# Reading a nanobody interface on a bacterial synthase, one replacement at a time

One tyrosine stands out on this target. It sits on a helix, and in the starting model four residues of the binder meet it at once. Around it lie greasy side chains, a few polar ones and a lysine.

The target is 2-C-methyl-D-erythritol 2,4-cyclodiphosphate synthase, from the Terrabacteria group, an enzyme of the non-mevalonate route to isoprenoids. The binder is a nanobody. Structures and outcomes alike are computed, not measured: a model builds each interface, and scoring it gives a predicted effect on binding.

Target sequence: MIRIGQSTDIHQLVIGRKCMLGGIEIPHEKGLLGHSDADVLLHVVGEAILGALGLGDLGDHFADTNSAYKDLNSATIVQYAVNLMKKKGYHIGNIDTIILCQAPKISPYKREIKDNIALLLEVSAEDVNIKATTGENLGFIGRGEGIMAQAAVLLVKNSI

Starting binder sequence: EVQLAESGGGLVEPGGSLRLSCAASGRDVEIYFMGWGRQAPGKQRELVATILDSGFIHYVDSVKGRFTISRDNAKNTVYLQMNSLKPEDTAVYYCNAIYIDSSNRLSSSWGQGTQVTVSS

Predicted structure:
């Protein structure tokens, strides 16, 4: 038994915020706007797992009707999804990701991002893939207005 | 449906300590996420500490090093030890739980709140 999940999300880049991707701070004059650390890559990783479980999106779990979850940490979101996956009797086969980002350059940080995501998911680093591409100077990605992230995950039913 | 009952609030001087507890009641419910939020008058509720059933913990920066969250899974109880309290910590503190019931429905519960007042 296998299941797939996916997620896509965009977070705005603004002055005065840290640029956190995959739990790694990347030096840059702008950072991601959103809840807590606003780590768009970790958000799509967690949401892809929830999707593969058939458990909806992040908004279904962390409804922000009174802003209570505005400071919710992105690693907590991933760990929450992993715990639900384990309780449902699944493990990760692999996960593939894409970061669409004009600047900062992502390539120097891919290994750290991969290793940190593998640590959070409790998988081998060889089961995590990080891809990065620019906006080719086009659109909101190319103008440096935001970063888009995508994730696709394969879950495998545990034996027994 | 999970019911949450907070206790341990009160009036304390700056630099003092309080221990909050929150007991969750409900049959045959596994609680994946527990946490403490707080709401000062005229402000929005903010989550300050979270703990997963696995024991994974996170604190917001304003309380890190001063507050300690812990959990007794056998009793479905979460605790918040608050040390070195500041006037800025004055708020109603709410317990939060997120769980999936036996019908595979996602639910979130908040308690009634317990007042914490830090004043000389």
């Amino acid at each position: 038994m296998i299941r797939i999940g996916q997620s896509t999300d965009i977070h705005q880049l603004v002055i005065g915020r840290k640029c956190m991707l995959g739990g790694i701070e990347i030096p840059h004059e702008k950072g991601l706007l959103g809840h807590s650390d606003a780590d768009v890559l970790l958000h799509v990783v967690g949401e892809a797992i929830l999707g593969a479980l058939g458990l909806g999106d992040l908004g279904d779990h962390f409804a922000d009707t009174n802003s209570a979850y505005k400071d919710l940490n992105s690693a907590t979101i991933v760990q929450y999804a992993v715990n639900l996956m384990k309780k449902k009797g699944y493990h990760i086969g692999n996960i593939d990701t894409i970061i669409l980002c004009q600047a900062p350059k992502i390539s120097p940080y891919k290994r750290e991002i991969k290793d940190n995501i593998a640590l959070l998911l409790e998988v081998s680093a060889e089961d995590v893939n990080i891809k990065a591409t620019t906006g080719e100077n086009l659109g909101f990605i190319g103008r440096g207005e935001g970063i888009m992230a995508q994730a696709a995950v394969l879950l495998v039913k545990n034996s027994i | 449906e999970v019911q949450l009952a907070e206790s341990g609030g009160g009036l304390v001087e700056p630099g003092g300590s309080l221990r909050l507890s929150c007991a969750a009641s409900g049959r045959d419910v596994e609680i994946y996420f527990m946490g403490w939020g707080r709401q000062a008058p005229g402000k929005q509720r903010e989550l300050v500490a979270t703990i997963l059933d696995s024991g994974f913990i996170h604190y917001v920066d304003s309380v890190k090093g001063r507050f300690t969250i812990s959990r007794d899974n056998a009793k479905n109880t979460v605790y918040l030890q608050m040390n070195s309290l500041k006037p800025e910590d004055t708020a109603v503190y709410y317990c939060n739980a997120i769980y999936i019931d036996s019908s595979n429905r996602l639910s979130s519960s908040w308690g009634q709140g317990t007042q914490v007042t830090v004043s000389s």

Numbering runs sequentially along each chain, not by an antibody scheme. The tyrosine is target Y80, touched by binder Y32 and F33 (CDR1), L52 (CDR2) and I98 (CDR3). Nearby, binder E30 and D53 form salt bridges with target K87. On the other flank, binder W110 lies against target A68 and Y69. This starting design is the first incumbent, and each variant below is compared with the incumbent of its moment.

## H58D

This variant replaces a CDR2 histidine with aspartate. It is inferior by the score, so the incumbent stays. H58 hydrogen-bonds to target N73 and rests against it. D58 keeps both contacts and adds a hydrogen bond to target T76, while binder Y32 loses Y80 and binder S54 loses its hydrogen bond to target N83. Those distant losses may matter, but the local contacts do not explain the result.

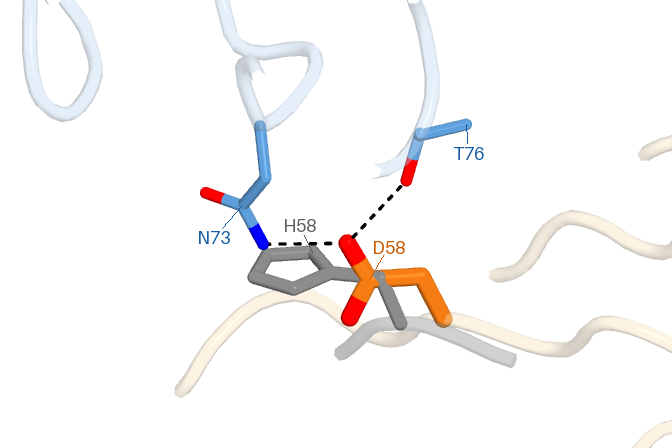
H58D, with target residues N73 and T76 in blue, the old side chain in gray and the new one in orange. Each close-up shows one of several predicted models, with close polar atoms joined by dashes; the text goes by what most predictions agree on, which may be fewer bonds.

## L106V

Here a CDR3 leucine becomes valine, a slightly smaller side chain of the same greasy kind. The variant is superior by the score and becomes the incumbent. L106 touches target D60 and H61; V106 is modelled against H61. Nearby, binder L47 gains target A68, I100 gains L84 and N104 gains L55. The smaller side chain may let its neighbors settle closer.

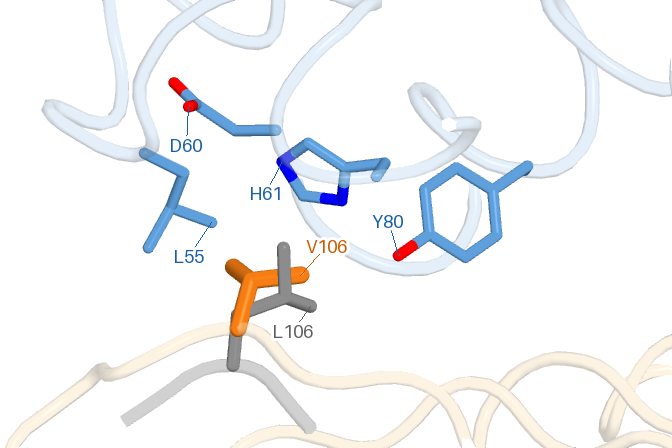
L106V beside target residues L55, D60, H61 and Y80.

## T50I

The replacement puts isoleucine at a CDR2 threonine. By the score it is inferior, and the incumbent is kept. T50 makes only slight contact with target L72 and T76, whereas I50 rests firmly against T76. In exchange, binder Y32 loses Y80, and binder F33 and L52 both lose T76. The bulkier side chain perhaps disturbs its neighbors more than its own contact repays.

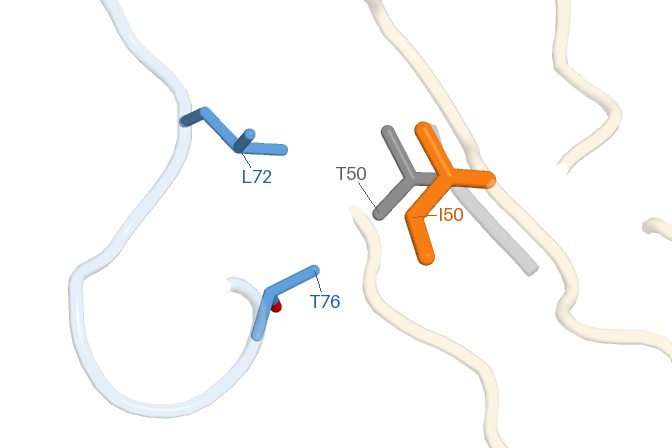
T50I beside target residues L72 and T76.

## Y32P, S54N and I100F

Three replacements arrive together: proline for a CDR1 tyrosine, asparagine for a CDR2 serine, and phenylalanine for a CDR3 isoleucine. The variant is superior by the score, and all three carry forward in the new incumbent.

P32 keeps target Y80 and L84 but gives up K87. N54 lies against target N83, where S54 had a hydrogen bond. F100 reaches target L55 and H61 as well as the L84 that I100 already touched, and binder E30 regains its salt bridge with K87. Some contacts go too, including a backbone hydrogen bond between binder L47 and target A68. The larger aromatic ring could account for the wider reach at 100, but the gain belongs to the trio, not to any one member.

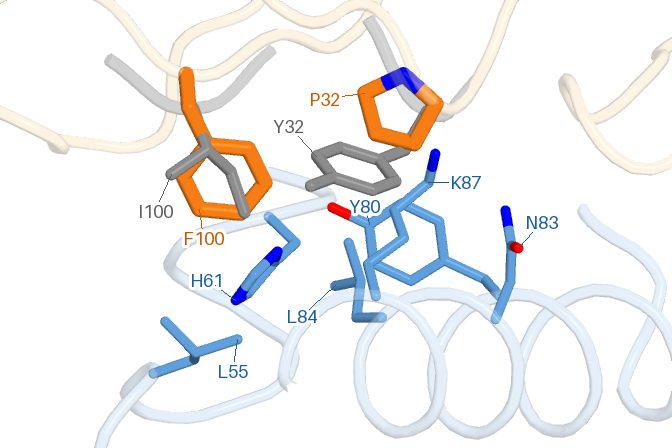
Y32P and I100F beside target residues L55, H61, Y80, N83, L84 and K87.

## L52N, N54H and V106Y

This variant changes two CDR2 residues and one in CDR3. It is far inferior by the score, and the incumbent stands. Before the change, L52 lies on target Q79 and Y80, N54 on N83, and V106 on D60 and H61. Afterwards the model cannot place the binder with any confidence, so there are no new contacts to read. Polar asparagine is a poor match for the greasy face that L52 covers, which may contribute, but the three effects cannot be separated.

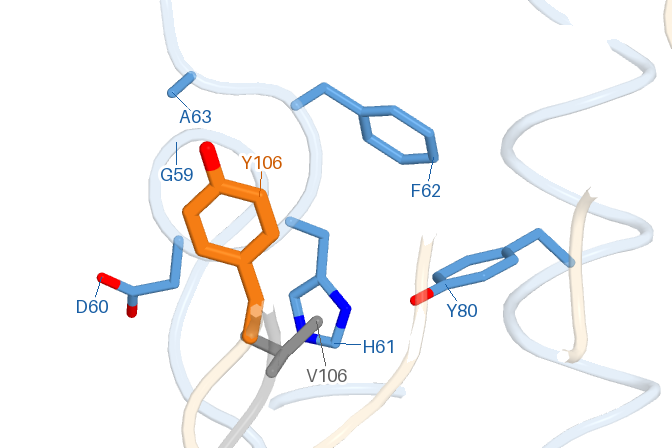
V106Y laid onto the earlier design's pose, beside target residues G59, D60, H61, F62, A63 and Y80.

## H58L

Position 58 returns, now with leucine. The variant is inferior by the score and is not carried forward. Both H58 and L58 rest against target N73, so the contacts do not explain the drop. Leucine does lack the polar groups that histidine can offer to an asparagine, which is a possible reason.

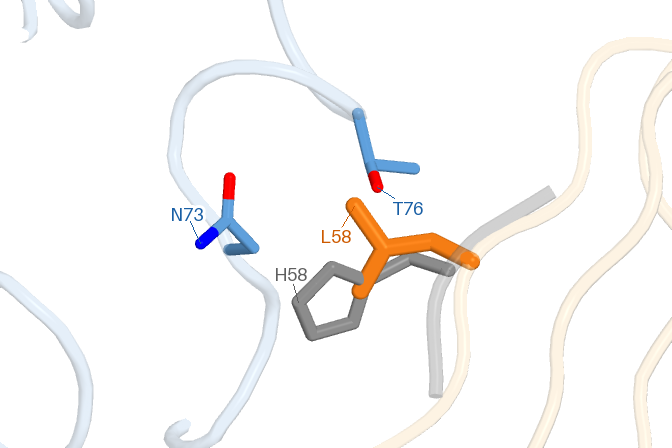
H58L beside target residues N73 and T76.

## P32F, F33W and F56T

Two neighboring CDR1 residues become larger aromatics, and a CDR2 phenylalanine becomes threonine. Together they are inferior by the score, leaving the incumbent in place. F32 adds target K87 to Y80 and L84. W33 keeps only Y80, where F33 also covers F62 and L72. T56 keeps Q79 but drops A75 and T76. Binder I98 loses Y80 as well. Tryptophan may simply be too large for the spot F33 fills, though this variant alone cannot assign the blame.

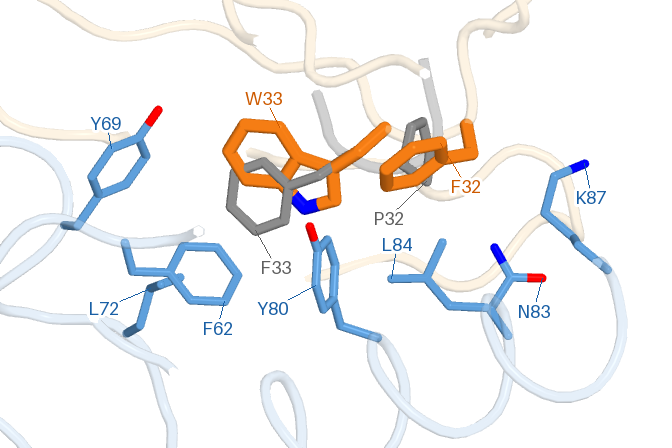
F33W and P32F beside target residues F62, Y69, L72, Y80, N83, L84 and K87.

## F56T

Now the CDR2 replacement is tested by itself. It is level with the incumbent by the score, and the incumbent stays. The contacts shrink just as before, from target A75, T76 and Q79 to Q79 alone. The ring therefore seems to add little to predicted binding, and the previous variant's shortfall more likely lies in its CDR1 replacements or in the combination.

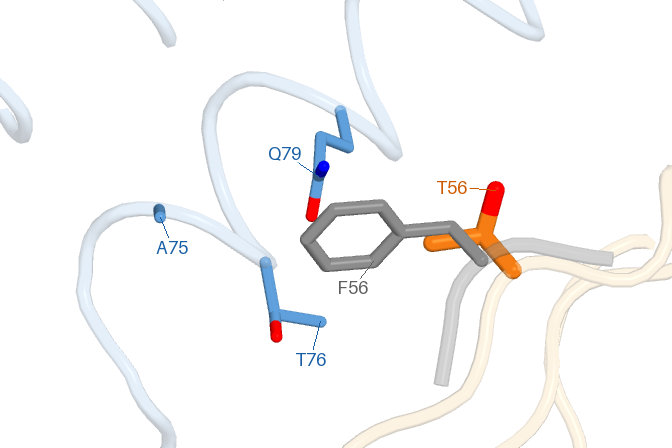
F56T beside target residues A75, T76 and Q79.

## E30D

In CDR1, glutamate becomes aspartate, one carbon shorter with the same charge. The score puts this variant level with the incumbent, which remains. E30 both touches target K87 and forms a salt bridge with it; D30 keeps the salt bridge. Retaining the negative charge opposite the lysine probably explains the near-equal result.

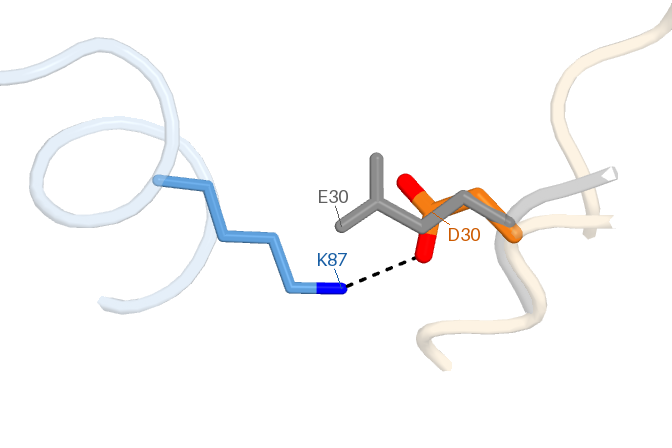
E30D beside target residue K87.

## F100L

Leucine replaces the CDR3 phenylalanine. By the score the two are level, and the incumbent is retained. F100 covers target L55, H61 and L84, while L100 holds only L55. Elsewhere, binder R45 gains backbone hydrogen bonds to target S67 and A68, which may offset the loss. A greasy side chain appears to suffice here, aromatic or not.

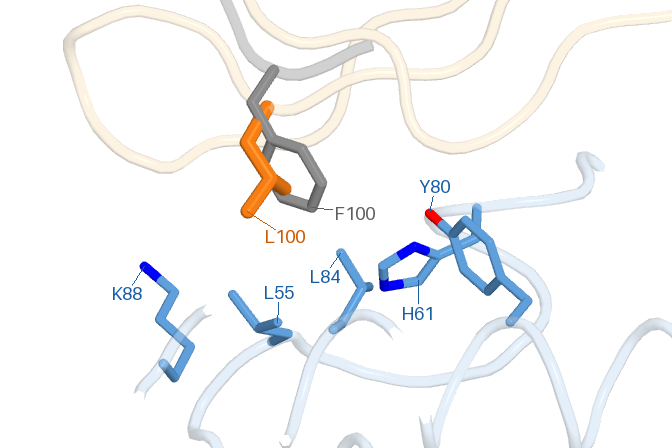
F100L beside target residues L55, H61, Y80, L84 and K88.

## F33I, L52Q and N96F

One replacement falls in each CDR. The variant is far inferior by the score, so nothing carries forward. I33 keeps target Y80 but loses F62 and L72. Q52 holds Q79 and Y80 and adds a hydrogen bond to the backbone of T76. N96 hydrogen-bonds to target Y69, whereas F96 has only a faint contact with A68. Losing a polar partner for Y69 and an aromatic ring at 33 could both hurt, but the shares are unknown.

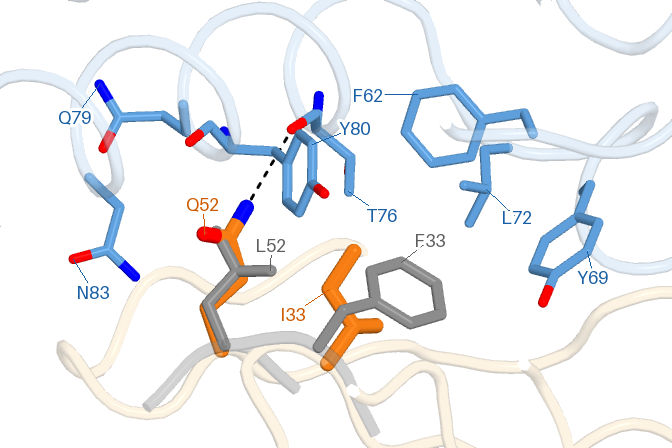
L52Q and F33I beside target residues F62, Y69, L72, T76, Q79, Y80 and N83.

## L52N, I98Y and S108I

Asparagine returns at 52, alongside two CDR3 replacements. This variant is far inferior by the score, and the incumbent holds. L52 covers target Q79 and Y80, I98 covers F62, Y69 and Y80, and S108 only brushes Y69. The model gives no trustworthy placement for the variant, so its contacts cannot be compared. A polar side chain at 52 may again be part of the trouble, without being isolated.

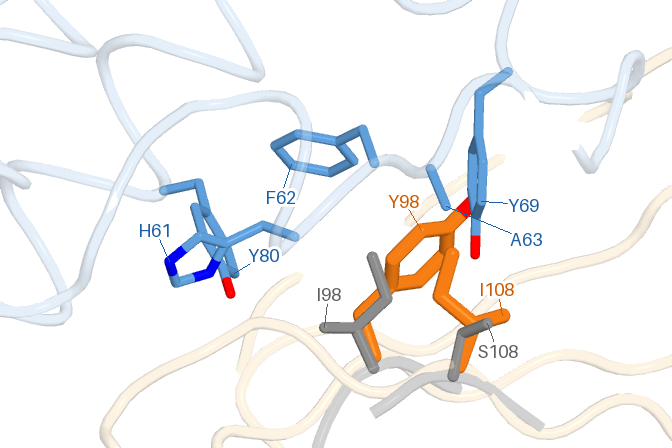
I98Y and S108I laid onto the earlier design's pose, beside target residues H61, F62, A63, Y69 and Y80.

## T50H

Histidine takes the place of the CDR2 threonine. It is inferior by the score, and the incumbent stays. T50 just grazes target T76; H50 lies against it and adds a hydrogen bond. More contact again fails to help. Since I50 also ranked lower, excess size is a reasonable suspicion at this position.

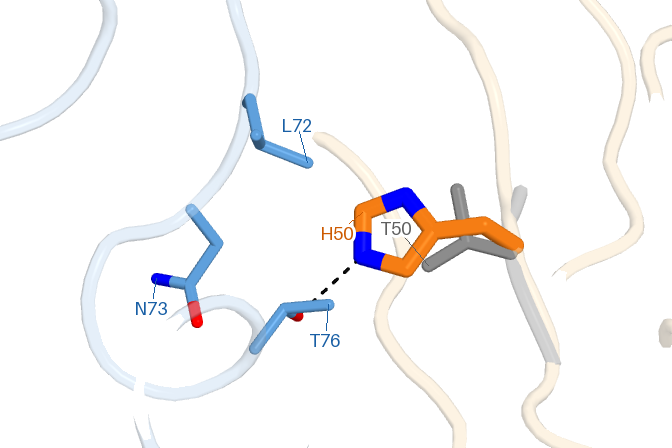
T50H beside target residues L72, N73 and T76.

## I98P

Proline replaces the central CDR3 isoleucine. The variant is inferior by the score, so I98 remains in the incumbent. I98 spans target F62, Y69 and Y80, but P98 touches F62 alone. The lost greasy contact with the two tyrosines is a likely reason.

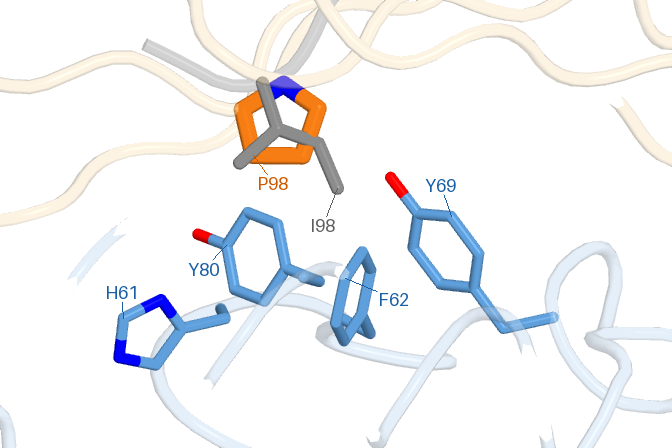
I98P beside target residues H61, F62, Y69 and Y80.

## D53R, I98A and S103N

This variant reverses a CDR2 charge, trims I98 to alanine and changes a CDR3 serine that has no lasting contact with the target. It is far inferior by the score, and the incumbent is unchanged. D53 hydrogen-bonds to target N83 and forms a salt bridge with K87. No reliable pose emerges for the variant. Arginine facing a lysine should repel it, and alanine covers less greasy surface, but the replacements are not separated.

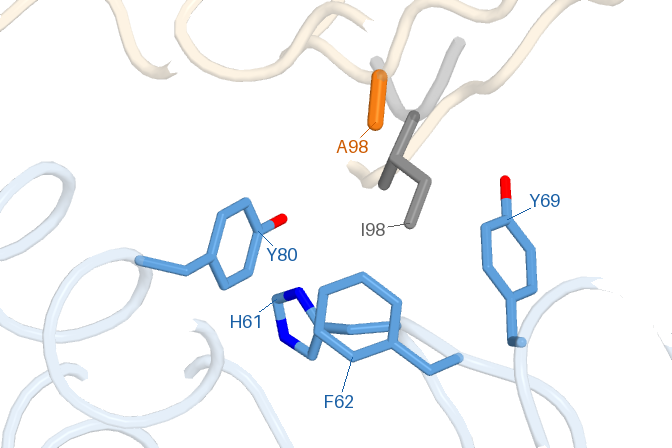
I98A beside target residues H61, F62, Y69 and Y80.

## N104A

A CDR3 asparagine becomes alanine. The variant is level with the incumbent by the score, and the incumbent stays. N104 only skims target K88, and A104 has no lasting contact. With so little to lose, a neutral result makes sense.

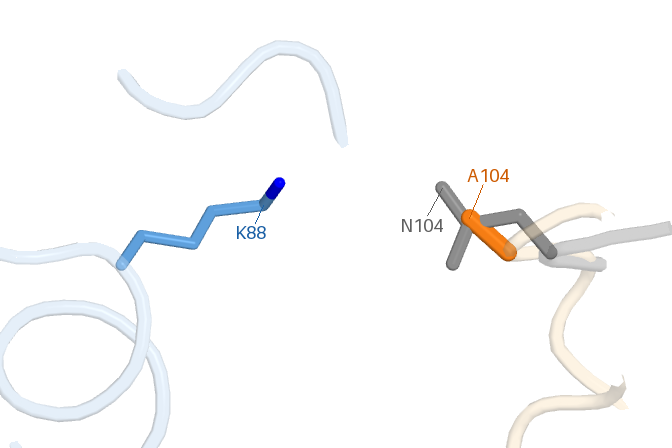
N104A beside target residue K88.

## The overall best

The best design is the incumbent that carries L106V, Y32P, S54N and I100F. It is far superior to the start by the score, and the model is confident of its interface, but whether it really binds is unknown.

Final binder sequence: EVQLAESGGGLVEPGGSLRLSCAASGRDVEIPFMGWGRQAPGKQRELVATILDNGFIHYVDSVKGRFTISRDNAKNTVYLQMNSLKPEDTAVYYCNAIYFDSSNRVSSSWGQGTQVTVSS

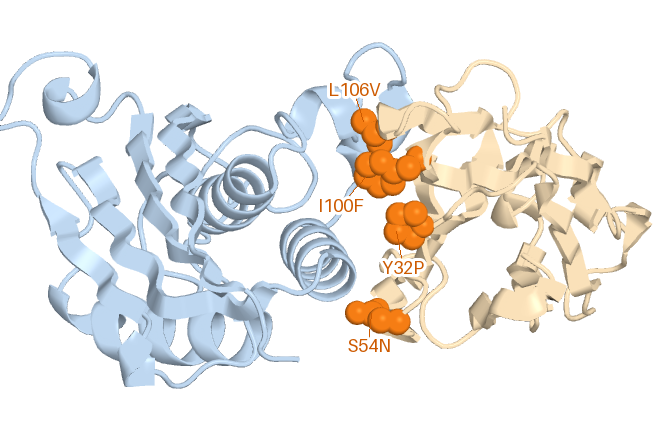
The whole final complex, with the target in pale blue, the binder in pale orange and the side chains that differ from the start as orange spheres.

## What this target wants from a binder

The predictions favor a greasy core around target Y80, F62, Y69 and L72. Binder I98 is the best-supported part of it: proline alone ranks lower, and tyrosine and alanine appear only in combinations that fare far worse. F33 and L52 look important too, yet their replacements were never tested alone, so keeping phenylalanine and leucine there is the cautious choice.

Target K87 favors negative charge. Glutamate and aspartate serve equally at 30, and D53 is best left acidic, although its reversal was tested only in company. N96, a polar partner for target Y69, deserves the same caution.

At the edges, size matters. Position 50 favors threonine over bulkier side chains, even when those gain contacts. Position 106 favors valine over leucine, while tyrosine there was seen only in a failing combination. Position 58 favors histidine over aspartate or leucine, for reasons the contacts leave unclear. Position 100 accepts phenylalanine or leucine, and 56 and 104 tolerate smaller side chains, leaving room for change. Above all, the predictions warn against counting contacts: what a replacement disturbs nearby can outweigh what it touches.